Interviewer: The target is a bacterial pimeloyl-ACP methyl ester carboxylesterase.

Target sequence: MSAAARRFVASDGVGLAWYAWGEATQLPPVVLQHGYAASSALNWSATGVVGALLDAGRRVIAVDARGHGQSDKPGAADCYGEARMAQDLAELLAALQIGEFDLFGYSMGAVIGLLLASDHPGVRRLVVGGVGEGVIACGGVDRRVLPMEVLIAALRAPSVAQIAEPAAQAFRVFAEYAGNDLAALALQASRMHSTPLALQRVSAPTLVIAGQSDPLARQPHQLADALPQARWVTLAGDHLSLLRNTRFIEESLSFLNAAATVAPAAAQEPSP

Starting binder: MSDDDDDDDRLFRLMRVAFYSLILSPDQKEEMEWLMKRFFDDGVNSEEKEELFEEMDKILEEAMKEFEKR

Co-folded model of the target and the binder:
């Protein structure tokens, strides 16, 4: 299921690629935000998530974050960071006159989603995937597991052969193969969000969904406990394979399409 | 087999290597480094790359089992 990229120019002049599928329905659109070094195509279309949302009667909007996919790749570090990317989403949605929406963020996109939901009253329901306790401890993607300095050095290295750390080497190879702008990725890594998130301000009912084998999403129940109205689910999978787990899509859809949520923040561990 | 299908599979598997290499033991890191170096050798064909991916997968599975015990 493909859509032609549309363009939106953010308030600082950066052009963003965004995509829309489906028709308006009784439920608000689902806005999708992908993770670091990915894109709307890789995170949401190639994994079948867009297709499943459409089959479930939802209109879908996705945005390529600045520095990623078909969006512009500004050359200044001050242009990056998840807070700016959350502002990008708010600006796009305002321009589209969308006042209420569901929000689904994965990994870096989960941090963007939490930032937006802490300040935007239009977020009806929030799904955050590929994150856990590390968001609390680090204010963002778990840099205790994924050190940004090592990653930046790998992205700026003259060649793959000069990267000694296997994780960094593999990431650099992936980034090149996926067609990323390495300089833009390094700039975003240097600006990864690292200050405390105002989680108590996220009034939207939230689903925290994590893979059992995902080192970047440990202890998702602690993140859910820090949110005013959240539950959590752990499923079989790692940071990547979770996106293709049919239960990931089913649990997210069940949450997004359910009747209004009334329960307080609750711990829940469904069987896979 | 098309180049697009091979490219998609390689992307997914390389991204998996990237994320799980973060939890490797020193011995596993050394072995992974050697495999990655061979993977990017100019003379390596698609069948050889698949064999190298299978070796990488074994290391990652072992490392994940150890990680889940913590």
């Amino acid at each position: 299921m493909s859509a032609a990229a549309r363009r939106f120019v953010a308030s600082d002049g950066v052009g963003l690629a965004w995509y829309a599928w489906g028709e308006a329905t009784q439920l608000p659109p689902v806005v999708l935000q992908h993770g670091y070094a990915a894109s709307s195509a890789l995170n949401w279309s190639a994994t079948g998530v867009v297709g499943a949302l459409l089959d479930a009667g939802r209109r879908v909007i996705a945005v390529d974050a600045r520095g990623h996919g078909q969006s512009d790749k500004p050359g200044a570090a001050d242009c990056y960071g998840e807070a700016r990317m959350a502002q990008d989403l708010a600006e796009l949605l305002a321009a589209l006159q969308i006042g209420e929406f569901d929000l689904f963020g994965y990994s870096m996109g989960a941090v963007i989603g939490l930032l937006l939901a802490s300040d935007h009253p239009g977020v009806r329901r929030l799904v955050v995937g590929g994150v856990g306790e590390g968001v609390i401890a680090c204010g963002g993607v778990d840099r205790r597991v994924l050190p940004m300095e090592v990653l930046i050095a790998a992205l700026r290295a003259p060649s793959v052969a000069q990267i000694a750390e296997p994780a960094a080497q593999a990431f650099r190879v992936f980034a090149e193969y996926a067609g990323n702008d390495l300089a833009a990725l390094a700039l975003q890594a240097s600006r990864m969000h690292s200050t405390p998130l105002a989680l108590q301000r996220v009034s939207a009912p939230t689903l925290v969904i994590a893979g059992q084998s995902d080192p970047l999403a440990r202890q998702p129940h602690q993140l859910a406990d820090a949110l005013p109205q959240a539950r959590w689910v752990t499923l079989a999978g790692d940071h990547l394979s979770l996106l293709r787990n049919t239960r990931f899509i089913e649990e997210s859809l069940s949450f997004l399409n359910a009747a209004a949520t009334v329960a307080p923040a609750a711990a829940q561990e469904p069987s896979p | 087999m098309s180049d697009d299908d091979d490219d998609d599979d390689r992307l997914f598997r390389l991204m998996r290597v990237a994320f799980y290499s973060l939890i490797l033991s020193p011995d596993q890191k050394e072995e992974m480094e050697w495999l990655m170096k061979r993977f990017f050798d100019d003379g390596v064909n698609s069948e050889e790359k698949e064999e190298l991916f299978e070796e990488m997968d074994k290391i990652l599975e072992e490392a994940m089992k150890e990680f889940e015990k913590r």

Designer: Every structure and outcome here is a computed prediction, and none comes from a laboratory measurement.

Interviewer: What do the binder mutations F12W and L14A do?

Designer: Predicted binding is essentially unchanged. They enlarge an aromatic ring and shorten a hydrophobic side chain in the first helix, but the binder cannot be placed reliably on the target either way. The starting sequence remains the working design.

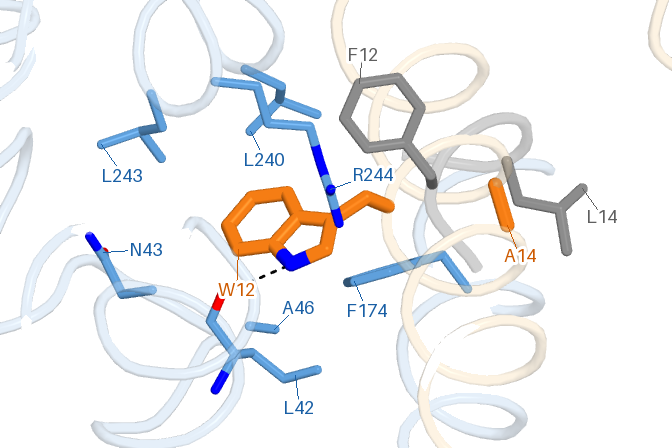
F12W and L14A near target L42, F174 and L240, with old side chains gray, new ones orange and target residues blue. Throughout, dashed lines are the polar contacts of just the one model drawn; a bond that most other predictions lack is treated as absent in the text.

Interviewer: What about S21Y with R70Q?

Designer: Predicted binding is improved, and this becomes the working design. A credible pose appears, with Y21 against target E165, P166 and A167, and the terminal Q70 hydrogen-bonded to target R218. Tyrosine offers more packing surface than serine, while glutamine may avoid repulsion between arginines. Either could be responsible.

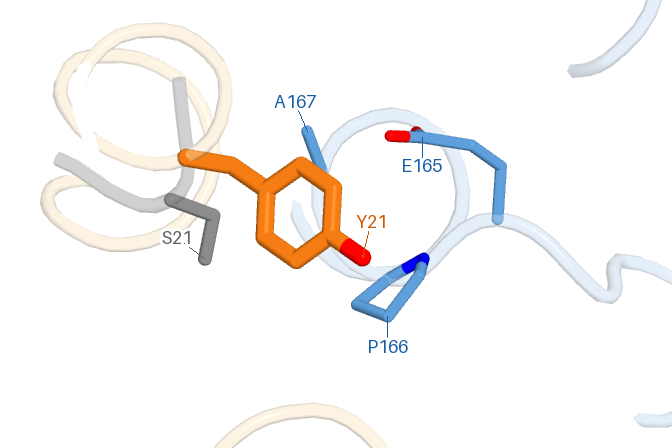
S21Y beside target E165, P166 and A167.

Interviewer: And A18E with E68K?

Designer: Predicted affinity falls sharply, and the pose becomes uncertain again. In the working design, which stays, A18 rests against target A167 and E68 hydrogen-bonds to target S213. Glutamate may be too large and charged for the first spot, and lysine may lose the bond at the second.

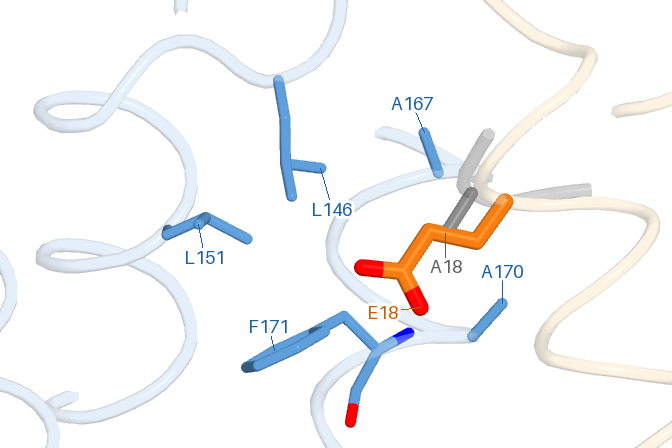
A18E, laid onto the earlier design's pose, near target A167, A170 and F171.

Interviewer: How does the pair D7K and I23Y fare?

Designer: The predicted effect is positive, so both are carried forward. D7 only grazes target Y177, whereas lysine packs against it, plausibly using its long hydrocarbon stem. I23 has no lasting contact, but tyrosine reaches target P215, and aromatic rings often sit well on proline. Binder L22 loses its contact with target V145.

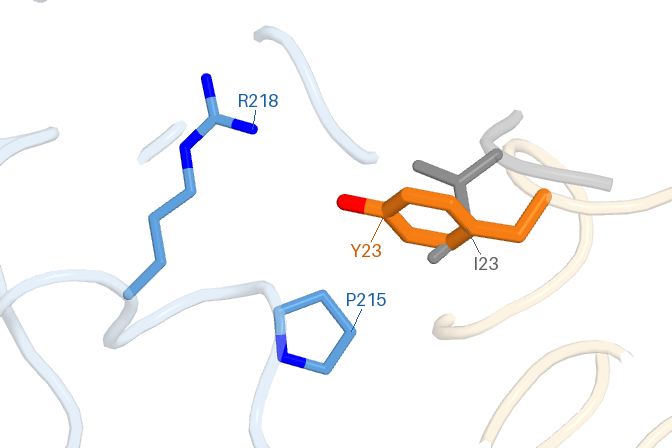
I23Y with target P215 and R218.

Interviewer: What happens with D8F and F12R?

Designer: Predicted affinity rises substantially, giving a new working design. D8 makes no stable contact, while F8 packs against target T47, L240 and R244. Arginine at 12 keeps the old phenylalanine's contact with L240 and trades R244 for S241. The patch seems to gain a ring from a different position, though the mutations' shares cannot be separated.

Nearby, binder D5 forms a salt bridge with target R244, and binder R10 and L11 reach target Y177 and L42, respectively. Binder V17 and A18 lose target P166 and A167.

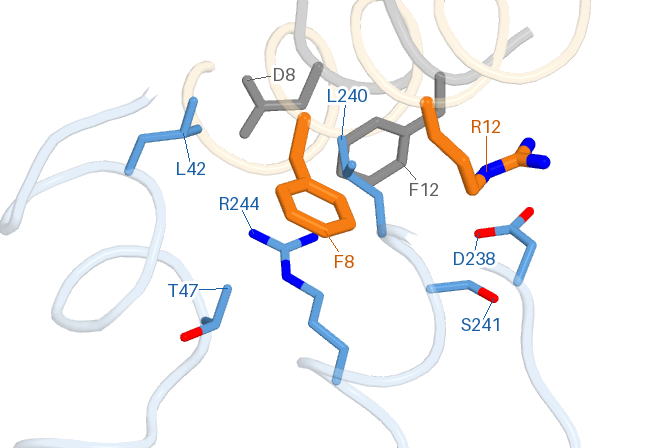
D8F and F12R among target T47, L240, S241 and R244.

Interviewer: Where do V17Y and Y23M lead?

Designer: They are predicted to impair binding severely, and both are dropped. V17 sits against target A170, which the bulkier tyrosine hardly reaches, and methionine at 23 fails to hold target P215. Binder F19, M36 and E68 lose contacts too, suggesting a wider disturbance, despite a new salt bridge from binder R12 to target D238.

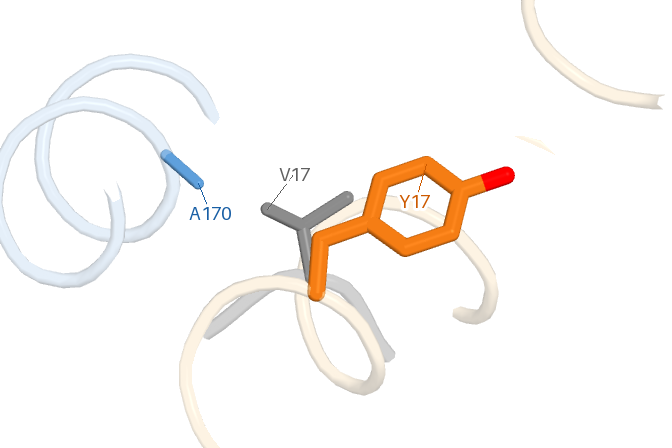
V17Y next to target A170.

Interviewer: Take L11I with F40L.

Designer: Predicted binding is reduced, so the working design stands. Isoleucine keeps leucine's contacts with target L42, F174, Y177 and A178. In the second helix, F40 spans target V160, Q169 and V173, but leucine misses V173. That shorter reach may matter, as may isoleucine's branching close to the backbone.

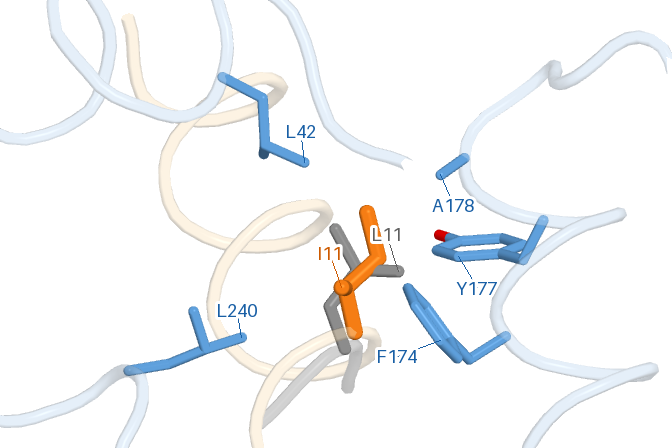
L11I amid target L42, F174, Y177 and A178.

Interviewer: What comes of F19D and Q70M?

Designer: Predicted binding is about the same, and neither is kept. F19 packs against target V145, F171, L216 and H239. Aspartate gives these up, touches target P215 and sits near the like charge of target D214. Position 70 only brushes target R218 with either side chain. The contacts do not explain why losing the ring costs so little.

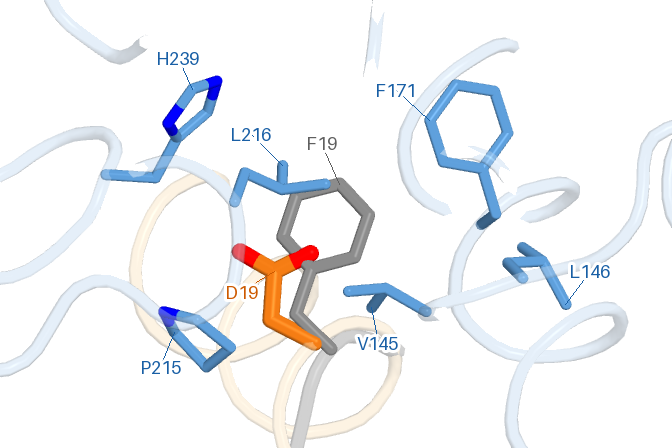
F19D near target V145, F171, P215, L216 and H239.

Interviewer: And L14F together with F40I?

Designer: The predicted effect is neutral, leaving the working design as it is. Phenylalanine at 14 covers target V173 and F174 just as leucine does. Isoleucine at 40 keeps target V160 and gains A161, but loses Q169 and V173. So F40 is not indispensable, at least alongside a larger residue at 14.

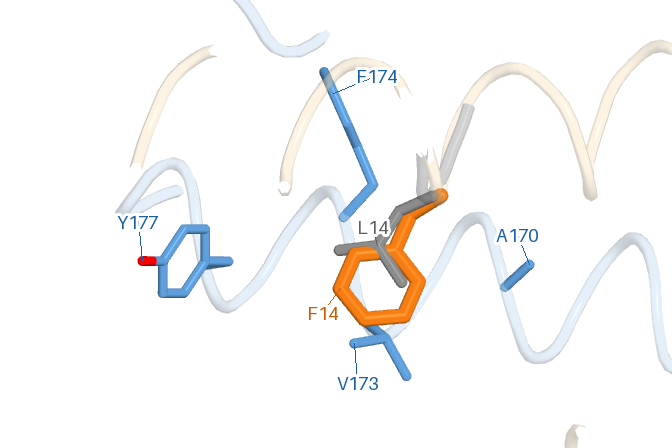
L14F against target V173 and F174.

Interviewer: What about K7D and Y23A?

Designer: They are expected to reduce affinity greatly, and are discarded. Aspartate at 7 loses target Y177, and alanine at 23 no longer reaches target P215. Binder F8, R10 and L11 also shed contacts. This supports the value of K7 and Y23 as a pair, without showing which matters more.

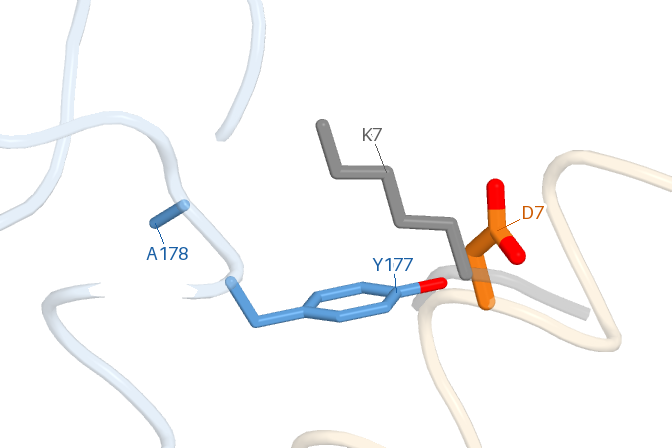
K7D beside target Y177 and A178.

Interviewer: How does L14E do when paired with F40L?

Designer: The predicted effect is strongly negative, so the working design holds. Glutamate still touches target V173 and F174, but puts a charge on a hydrophobic surface, and L40 retains only target V160. F40L does less harm in the earlier mutant with L11I, which points toward the glutamate without isolating it.

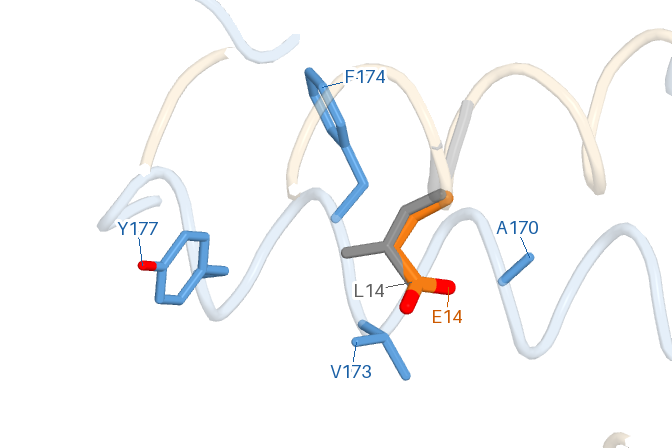
L14E by target V173 and F174.

Interviewer: What do V17I and Y20M bring?

Designer: They are expected to enhance affinity, and both join the working design. Isoleucine keeps valine's contact with target A170, perhaps filling the space more fully. Methionine at 20 stays on target P215 but gives up tyrosine's packing and hydrogen bond to the backbone of target S213. Binder M64 now meets S213, and binder F8 reaches target L42, so the benefit may be partly indirect.

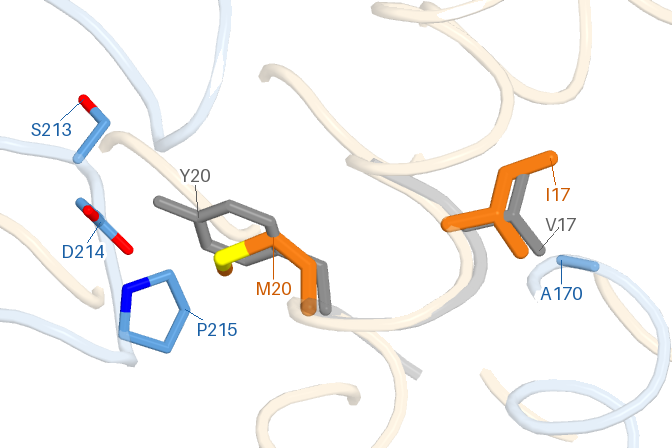
V17I and Y20M with target A170, S213 and P215.

Interviewer: And L11V with M36F?

Designer: Predicted affinity falls steeply, and neither is retained. Valine keeps target F174 and Y177 but loses L42 and A178, suggesting it is too short for this pocket. Phenylalanine at 36 touches target P166, Q169 and A170, as methionine does, although its rigid bulk could also contribute.

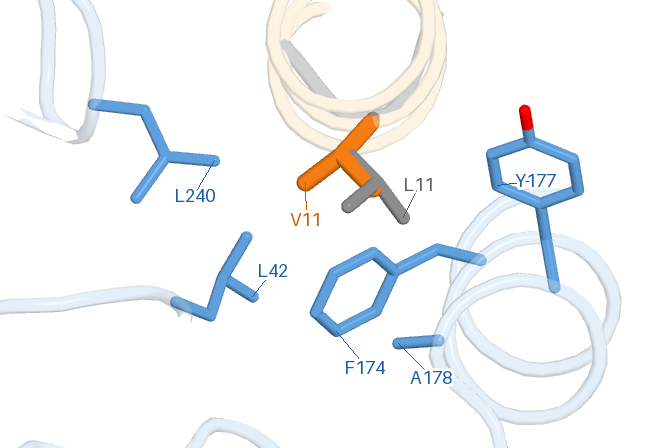
L11V among target L42, F174, Y177 and A178.

Interviewer: What is the result of F19L and E54D?

Designer: Predicted binding is effectively unchanged, and the working design stays. Leucine loses target F171 but keeps V145, P215, L216 and H239. Position 54, in the third helix, makes no persistent contact with either acid.

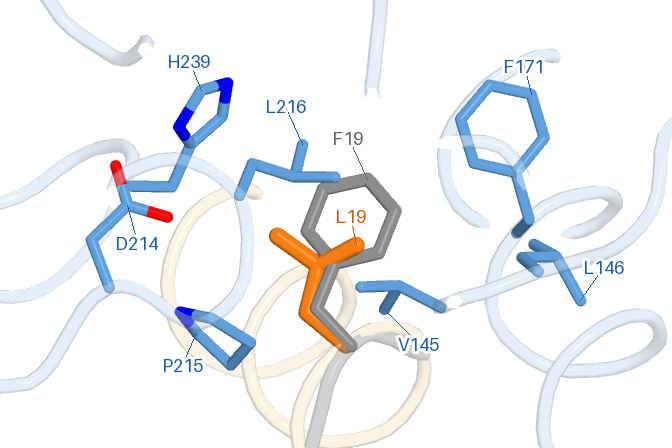
F19L near target V145, F171, P215, L216 and H239.

Interviewer: Which design comes out best overall?

Designer: The one carrying D7K, D8F, F12R, V17I, Y20M, S21Y, I23Y and R70Q. Its modelled interface is confident, and its predicted binding is far better than the start's.

Final binder: MSDDDDKFDRLRRLMRIAFMYLYLSPDQKEEMEWLMKRFFDDGVNSEEKEELFEEMDKILEEAMKEFEKQ

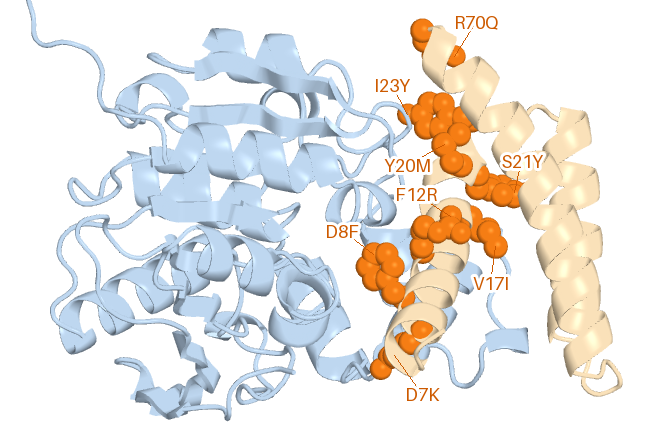
The whole final complex, with the target pale blue, the binder pale orange and side chains that differ from the start as orange spheres.

Interviewer: What does this target want from a binder?

Designer: The predictions favor a first helix with a largely hydrophobic face. That means an aromatic F8 by target L240 and R244, leucine at 11 between target L42 and F174, and leucine or phenylalanine at 14 on target V173. They also favor a compact hydrophobic residue at 17, a small A18, and tyrosines at 21 and 23 against target P166 and P215, with M20 also on P215.

Charged side chains suit the edges, with binder K7 and R10 along target Y177, R12 by target S241 and D5 paired with target R244. The other helices extend the interface, through binder M36 and F40 around target Q169, and M64, F67 and E68 around target S213. Position 19 is surprisingly tolerant despite its broad contacts.

The predictions argue against glutamate at 14 or 18, valine or isoleucine at 11, tyrosine at 17, and giving up Y23. Because every mutation comes paired with another, each of these preferences is an inference.